# Mutating a minibinder against a Nudix hydrolase domain protein

A cysteine, set between a leucine and a tyrosine on a helix, is the most distinctive residue of this site on a Nudix hydrolase domain-containing protein from Melissococcus plutonius. A nearby strand and several loops complete the surface offered to a 63-residue helical minibinder. All structures and effects described here come from structure prediction, and no binding was measured.

Target sequence: MINKVAALILKDSHLLVVKKKKNKTHFILPGGKIEIGELPKEALIRELLEEVSLSIQEDKLNYLLDFTVKSQFSEDRLNTTLYYLNSEVDYDGVCPDNEIDSLKWINVNHYNASELDSGILCYGIPEAKKILGEKENESR

Starting binder sequence: SHLSKEEKMELARERLKELGKEKGVGITEQQIENLLEAFKDMSLKEIYEAIPAVIESMAEELQ

Folding the sequences together gives this model.
């Protein structure tokens, strides 16, 4: 079982996604593996600082859900714990580190699905729309 | 030939299940539904081009 954490970072209707240098095919949510001795929120705080230069405190992270990618033929699993970052993020300070190829703020109501990974498509965008209270003006 | 939206989504569902099985990824029905919603405004050609990369990303995380 591999355990990861990820962040849902919203500014208005835009969601922050990253593309890592080792996998330049799809954008993913910011985050990474939980290391030995780390609690999930500690891991995410470390990853946000490393990946997108965001320094945040633990009380800004609000649990949303867990999701799992499973092997059809074995017990192999990857579990991701997803947190919402409840903070006024200054996106001018967001910048990639050496592991990140690029950053993008995608519009949750108008995006290119072919460039986004399953975590963003299956969970990130639906959760972002719930948080934004998508009762008005959603594009289809 | 012309496909209805429902026929397009059913073909996409079948392709997701087929390729998930080929790559050894246990895709849940909820994950399939969420992917179909994300694909709803794409052409079938665009969907078929996106599905292999999405499935491969899931499979690589298991390795």
């Amino acid at each position: 079982m591999i355990n990861k954490v990820a962040a849902l970072i919203l500014k208005d209707s835009h969601l922050l996604v990253v593309k890592k240098k080792k996998n330049k095919t799809h954008f993913i949510l910011p985050g990474g593996k939980i290391e030995i001795g780390e609690l999930p929120k500690e891991a995410l705080i470390r990853e946000l600082l490393e990946e997108v230069s965001l320094s945040i405190q633990e009380d800004k992270l609000n649990y949303l859900l867990d999701f799992t990618v499973k092997s059809q033929f074995s017990e192999d699993r990857l579990n991701t714990t997803l947190y919402y970052l409840n903070s006024e993020v200054d996106y001018d300070g967001v910048c990639p580190d050496n592991e990140i190829d690029s950053l993008k703020w995608i519009n949750v109501n108008h995006y290119n699905a072919s460039e986004l990974d399953s975590g963003i498509l299956c969970y990130g965008i639906p959760e972002a729309k719930k948080i934004l209270g998508e009762k008005e003006n959603e594009s289809r | 030939s012309h496909l209805s939206k429902e026929e397009k989504m059913e073909l996409a569902r079948e392709r997701l299940k087929e390729l998930g099985k080929e790559k050894g990824v246990g895709i849940t029905e909820q994950q399939i539904e969420n992917l179909l919603e994300a694909f709803k405004d794409m052409s079938l050609k665009e969907i078929y081009e996106a599905i292999p990369a999405v499935i491969e990303s899931m499979a690589e995380e298991l390795q």

Each design mutates the template, meaning the best binder so far, and is compared with it. The starting binder is the first template.

## Met42Arg

Predicted binding is unchanged by Met42Arg. In a binder loop, methionine only grazes target Ala113, whereas arginine lies against target Tyr111 and hydrogen bonds to its backbone. Binder Val54 gains contact with target Leu121 as binder Ala38 loses it. The new bond brings no evident net gain, and the template stays.

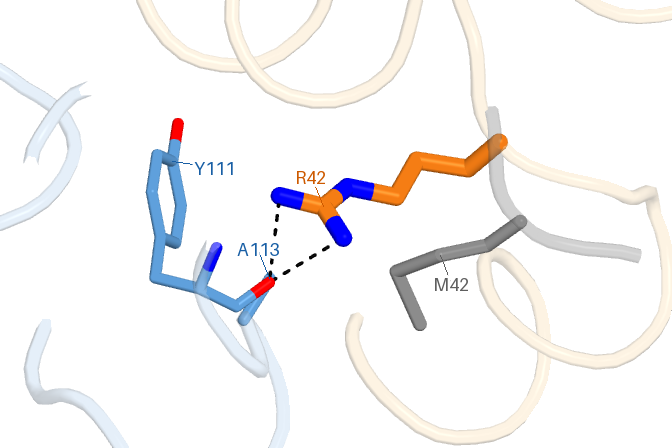
Met42Arg near target Tyr111 and Ala113, with the old side chain in gray, the new one in orange and target residues in blue. The close-ups each come from a single predicted structure, whose polar contacts are dashed; only those that persist from model to model count as bonds in the text.

## Lys40Arg and Met58Gln

With Lys40Arg and Met58Gln, predicted affinity is lower, and the binder cannot be placed reliably. In the template, loop residue Lys40 has no stable target contact, while Met58 in helix 3 rests on target Val69 and Ser118. A polar amide may suit that partly hydrophobic spot poorly, though neither mutation is tested alone. Both are dropped.

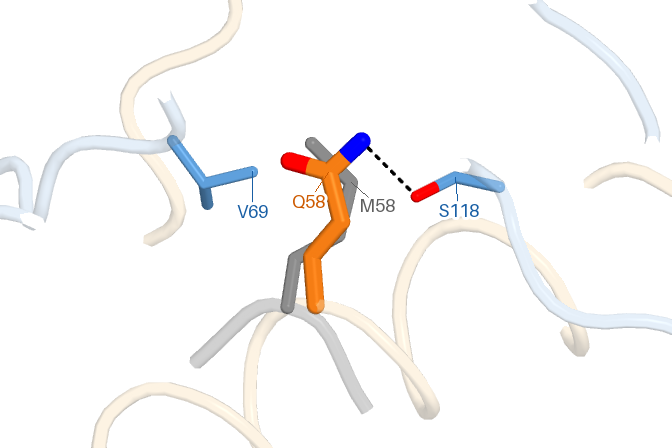
Met58Gln with target Val69 and Ser118.

## Glu60Ala

Glu60Ala is predicted to be neutral. The helix 3 glutamate just brushes target Asn23, so there is little for alanine to lose. Binder Glu61 gains a salt bridge to target Lys4, and binder Lys21 leaves target Gln72. The template is retained.

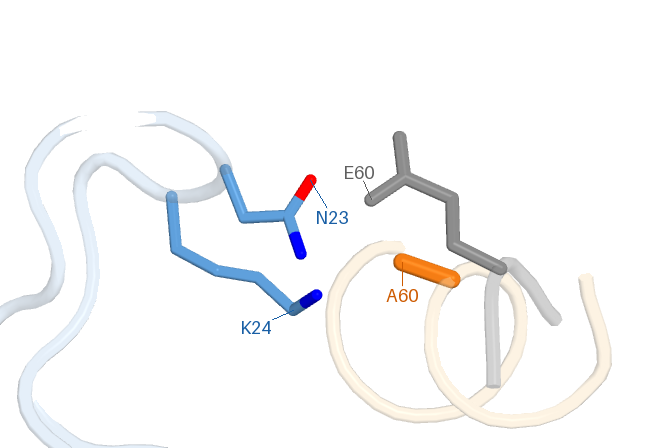
Glu60Ala with target Asn23 and Lys24.

## Leu35Phe

Leu35Phe leaves predicted binding unchanged. The helix 2 leucine covers target Leu121 and Cys122, and phenylalanine does the same while also reaching Ser118. This patch seems to accept a larger hydrophobic group without rewarding it, so leucine stays.

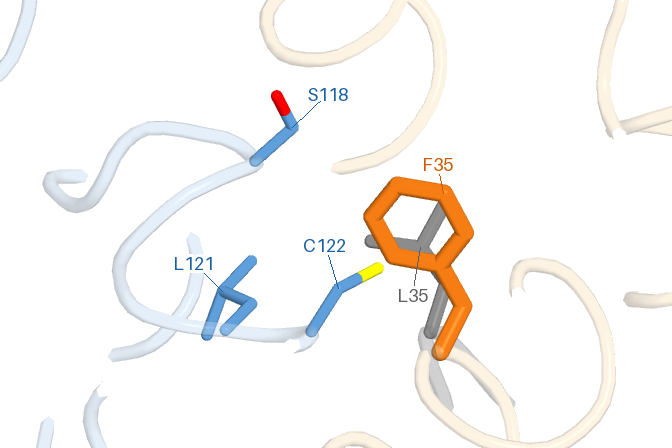
Leu35Phe with target Ser118, Leu121 and Cys122.

## Ala38Trp, Met58Tyr and Leu62Tyr

Together, Ala38Trp, Met58Tyr and Leu62Tyr are predicted to be strongly deleterious, and no trustworthy binding mode emerges. All three replace interface residues: Ala38 meets target Leu121, Met58 meets Val69 and Ser118, and Leu62 meets Val69, Lys70, Ser71 and Arg77. Three large rings may overcrowd these spaces, but no single one can be blamed. The set is discarded.

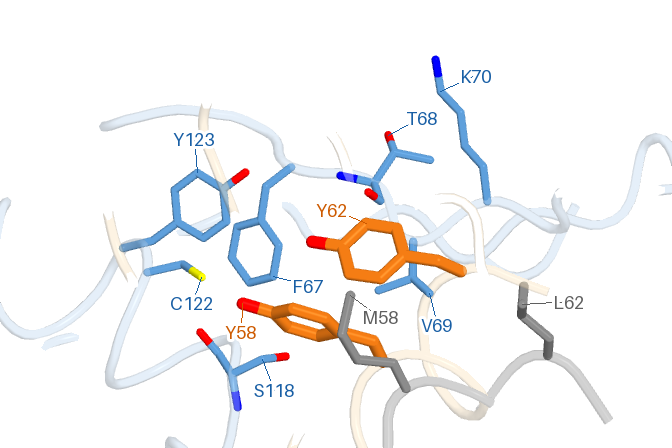
Leu62Tyr and Met58Tyr, laid onto the template's pose, with target Phe67 through Lys70, Ser118, Cys122 and Tyr123.

## Gly26Phe

Predicted affinity is higher with Gly26Phe. The loop glycine makes only a backbone-to-backbone hydrogen bond with target Lys70. Phenylalanine keeps it and adds packing against the lysine, whose long aliphatic stem offers a nonpolar surface. Binder Val25 also gains a backbone hydrogen bond to target Gln72, while binder Ala38 loses target Leu121. The added packing plausibly explains the gain, and this design becomes the template.

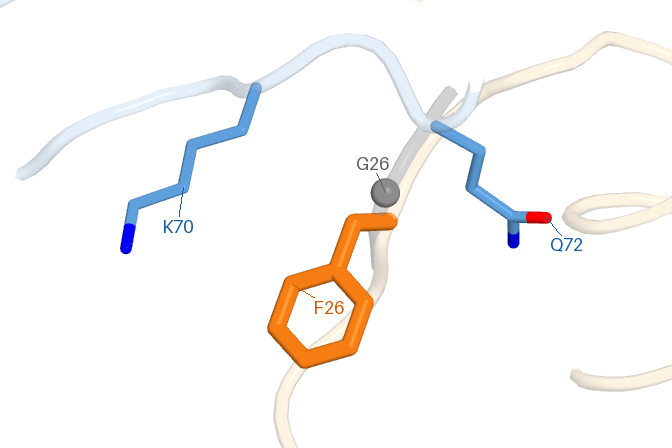
Gly26Phe with target Lys70 and Gln72.

## Asp41Gly and Ala53Ser

Predicted binding is greatly improved by Asp41Gly with Ala53Ser. Loop position 41 has no lasting target contact in either form. In helix 3, Ala53 touches target His26 and hydrogen bonds to it through the backbone. Serine keeps that bond, adds another to His26, and both contacts target Ser114 and bonds to its backbone. Binder Ala38 also gains a backbone bond to target Tyr111, and binder Val54 reaches target Leu121.

A small hydroxyl bridging two polar partners is the likeliest explanation, although glycine could help by relaxing the loop. Both mutations enter the template.

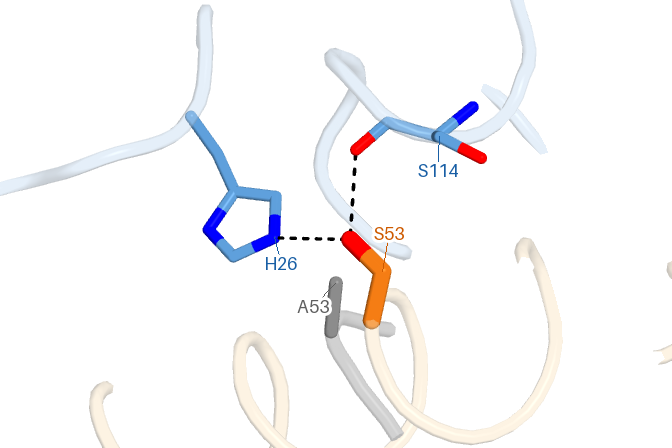
Ala53Ser with target His26 and Ser114.

## Leu62Thr

Leu62Thr makes predicted affinity much lower. Near the end of helix 3, leucine spans target Val69, Lys70, Ser71, Asp76 and Arg77, but threonine reaches only Val69 and Lys70. The shorter, more polar side chain probably underfills this recess. Leucine is kept.

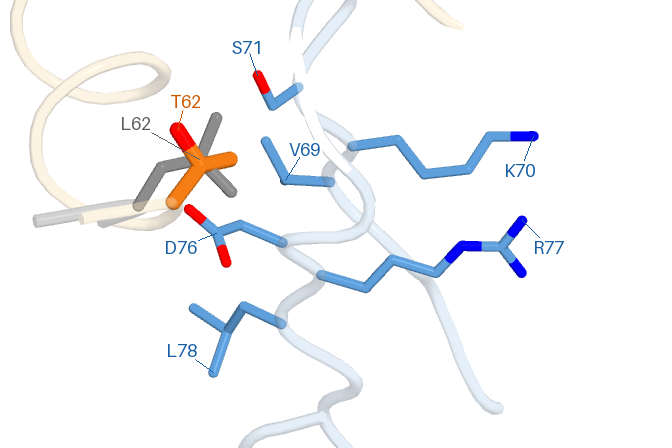
Leu62Thr with target Val69, Lys70, Ser71, Asp76, Arg77 and Leu78.

## Ser57Leu, Glu60Asp and Glu61Pro

The combination of Ser57Leu, Glu60Asp and Glu61Pro is predicted to be highly deleterious, with the binder's position left uncertain. In the template, Ser57 nestles against target His26 and Asp117 and bonds to the Ser118 backbone. Glu60 is peripheral, while Glu61 contacts target Val69 and Lys4. Leucine lacks serine's hydroxyl and needs more room, and proline can disrupt helix 3, so either could be responsible. None is carried forward.

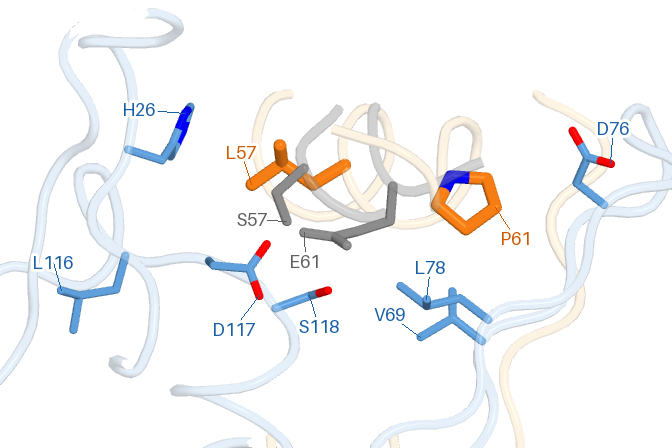
Glu61Pro and Ser57Leu with target His26, Val69, Asp76, Leu78, Leu116, Asp117 and Ser118.

## Val25Arg

Predicted binding is sharply reduced by Val25Arg. The loop valine skims target Val69, Lys70 and Gln72, and arginine makes a backbone hydrogen bond to Gln72. Further off, binder Gln31 loses its bond to the target Thr68 backbone, and binder Val54 loses target Leu121. A long, charged side chain may shift the binder's seating, but the contacts do not fully explain so large a drop. Valine stays.

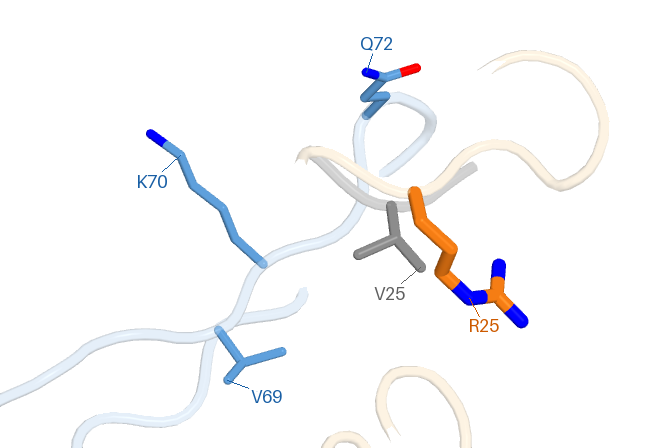
Val25Arg with target Val69, Lys70 and Gln72.

## Phe26Leu, Leu35Met and Ala50Gly

Predicted affinity is lower for Phe26Leu, Leu35Met and Ala50Gly together. Leu26 preserves the backbone bond and packing with target Lys70 but gives up the contact phenylalanine has with Gln72 in this template. Met35 holds target Cys122 and loses Leu121. Gly50 no longer rests on target Ala113 and may also loosen helix 3. These losses could add up, though their shares are unknown. The template stands.

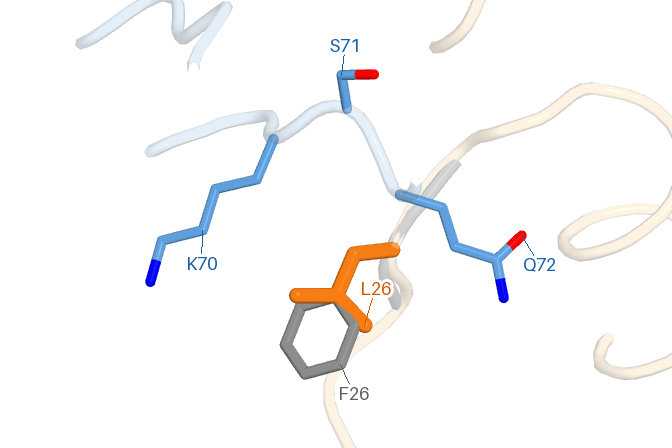
Phe26Leu with target Lys70, Ser71 and Gln72.

## Met58Leu

Met58Leu is predicted to be strongly deleterious. Methionine here lies on target Ser118, and leucine touches both Ser118 and Val69, while neighboring binder Val54 loses Ser118. The contacts alone do not account for the penalty. Perhaps a flexible, unbranched, nonpolar chain fits this space better than a branched one. Methionine is retained.

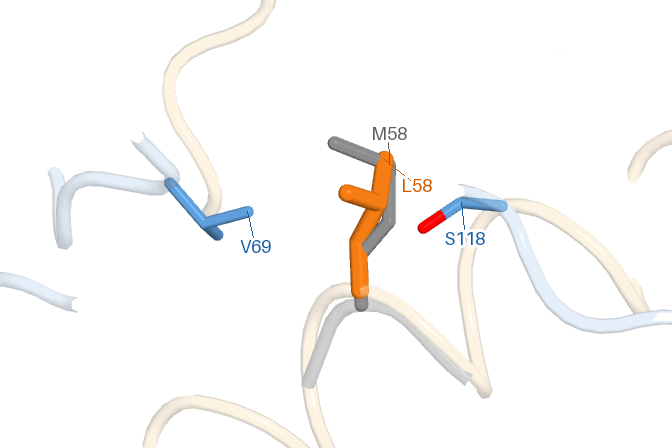
Met58Leu with target Val69 and Ser118.

## Gln31Glu, Glu49Lys and Glu61Ala

With Gln31Glu, Glu49Lys and Glu61Ala, predicted binding is improved. In helix 2, Glu31 keeps the packing on target Cys122 and Tyr123 and the hydrogen bond to Tyr123, but cannot donate glutamine's bond to the Thr68 backbone. Position 49 only grazes target Ser114 before and after. Ala61 still touches target Val69, shedding both a salt bridge to Lys4 and a negative charge close to Asp117. Binder Asn34 also gains contact with target Pro126.

Relief of repulsion near Asp117 is a reasonable explanation, but no design isolates it. All three mutations join the template.

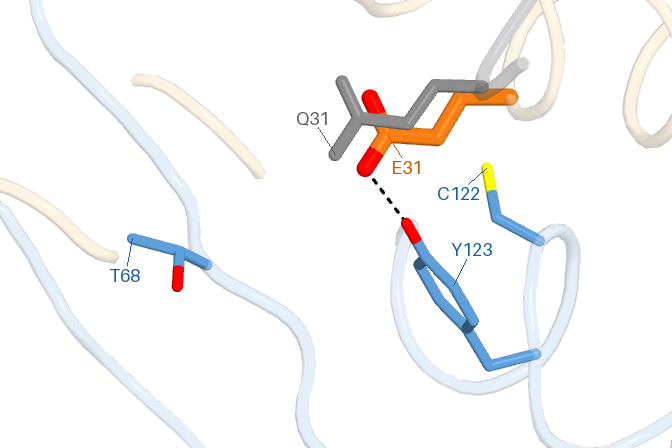
Gln31Glu with target Thr68, Cys122 and Tyr123.

## Phe26Glu

Phe26Glu is predicted to be neutral. Like phenylalanine, glutamate bonds backbone to backbone with target Lys70 and lies against it, with no salt bridge evident. The earlier gain over glycine may therefore reflect having a side chain along the lysine more than having a ring. Phenylalanine stays.

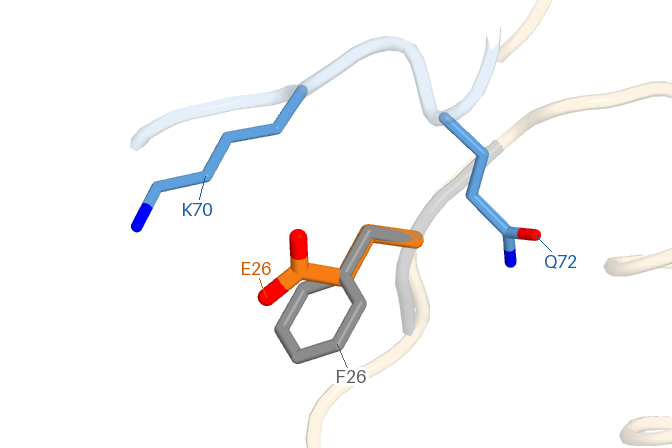
Phe26Glu with target Lys70 and Gln72.

## Phe26Glu and Glu60Asp

Pairing Phe26Glu with Glu60Asp leaves predicted affinity about the same. Glu26 maintains the interactions with target Lys70 and also touches Gln72. Glu60 brushes target Asn23 and His26, and aspartate only Asn23, consistent with a position on the rim. Neither mutation is adopted.

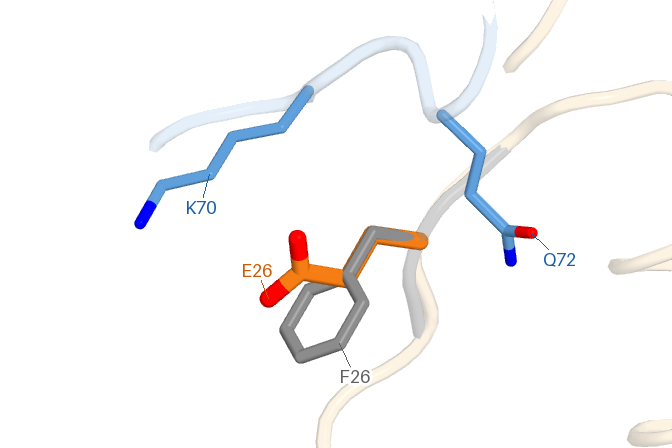
Phe26Glu beside target Lys70 and Gln72.

## Phe26Glu, Gln30Lys and Ile51Ala

Predicted binding is unchanged with Phe26Glu, Gln30Lys and Ile51Ala. Glu26 again keeps the hold on target Lys70, and positions 30 and 51 make no persistent target contact before or after. Small shifts may offset one another: binder Met58 takes up target Val69 as Ala61 leaves it, and binder Ala50 gains target Ser114 while Leu62 loses Lys70. The template is kept.

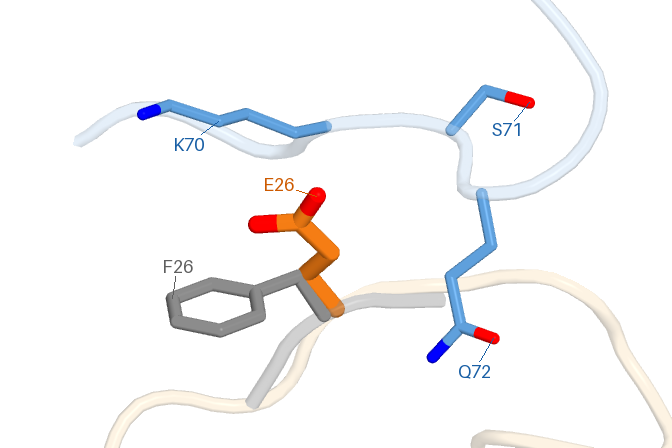
Phe26Glu with target Lys70, Ser71 and Gln72.

## What the predictions favor at this site

The best design overall carries Gly26Phe, Gln31Glu, Asp41Gly, Glu49Lys, Ala53Ser and Glu61Ala. Its predicted affinity is much higher than that of the starting binder, and its interface is modelled with confidence.

Final binder sequence: SHLSKEEKMELARERLKELGKEKGVFITEQEIENLLEAFKGMSLKEIYKAIPSVIESMAEALQ

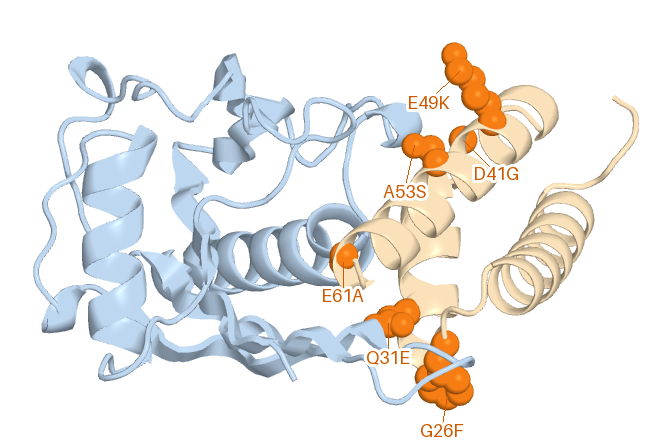
The whole final complex, with the target in pale blue, the binder in pale orange and side chains that differ from the start as orange spheres.

The predictions favor a binder loop, positions 24 to 26, whose backbone hydrogen bonds to target Gln72 and Lys70. Position 26 benefits from a side chain along Lys70, with phenylalanine and glutamate serving about equally. On helix 2, leucine or phenylalanine at 35 covers target Leu121 and Cys122, while Glu31 and Asn34 bond to target Tyr123 and the Cys122 backbone.

On helix 3, the favored pattern has small hydroxyl side chains at 53 and 57, facing target His26, Ser114 and Ser118. Nonpolar residues of the right shape fill the rest: Val54 on target Ser118 and Leu121, Met58 on Ser118, and Leu62 between Val69 and Arg77. A small, uncharged residue at 61 may suit the nearby target Asp117, while position 60 appears tolerant.

The clearest things to avoid are arginine at 25, leucine at 58 and threonine at 62. On evidence from combined mutations only, the predictions also discourage glutamine at 58, large aromatics together at 38, 58 and 62, and proline or glycine in helix 3.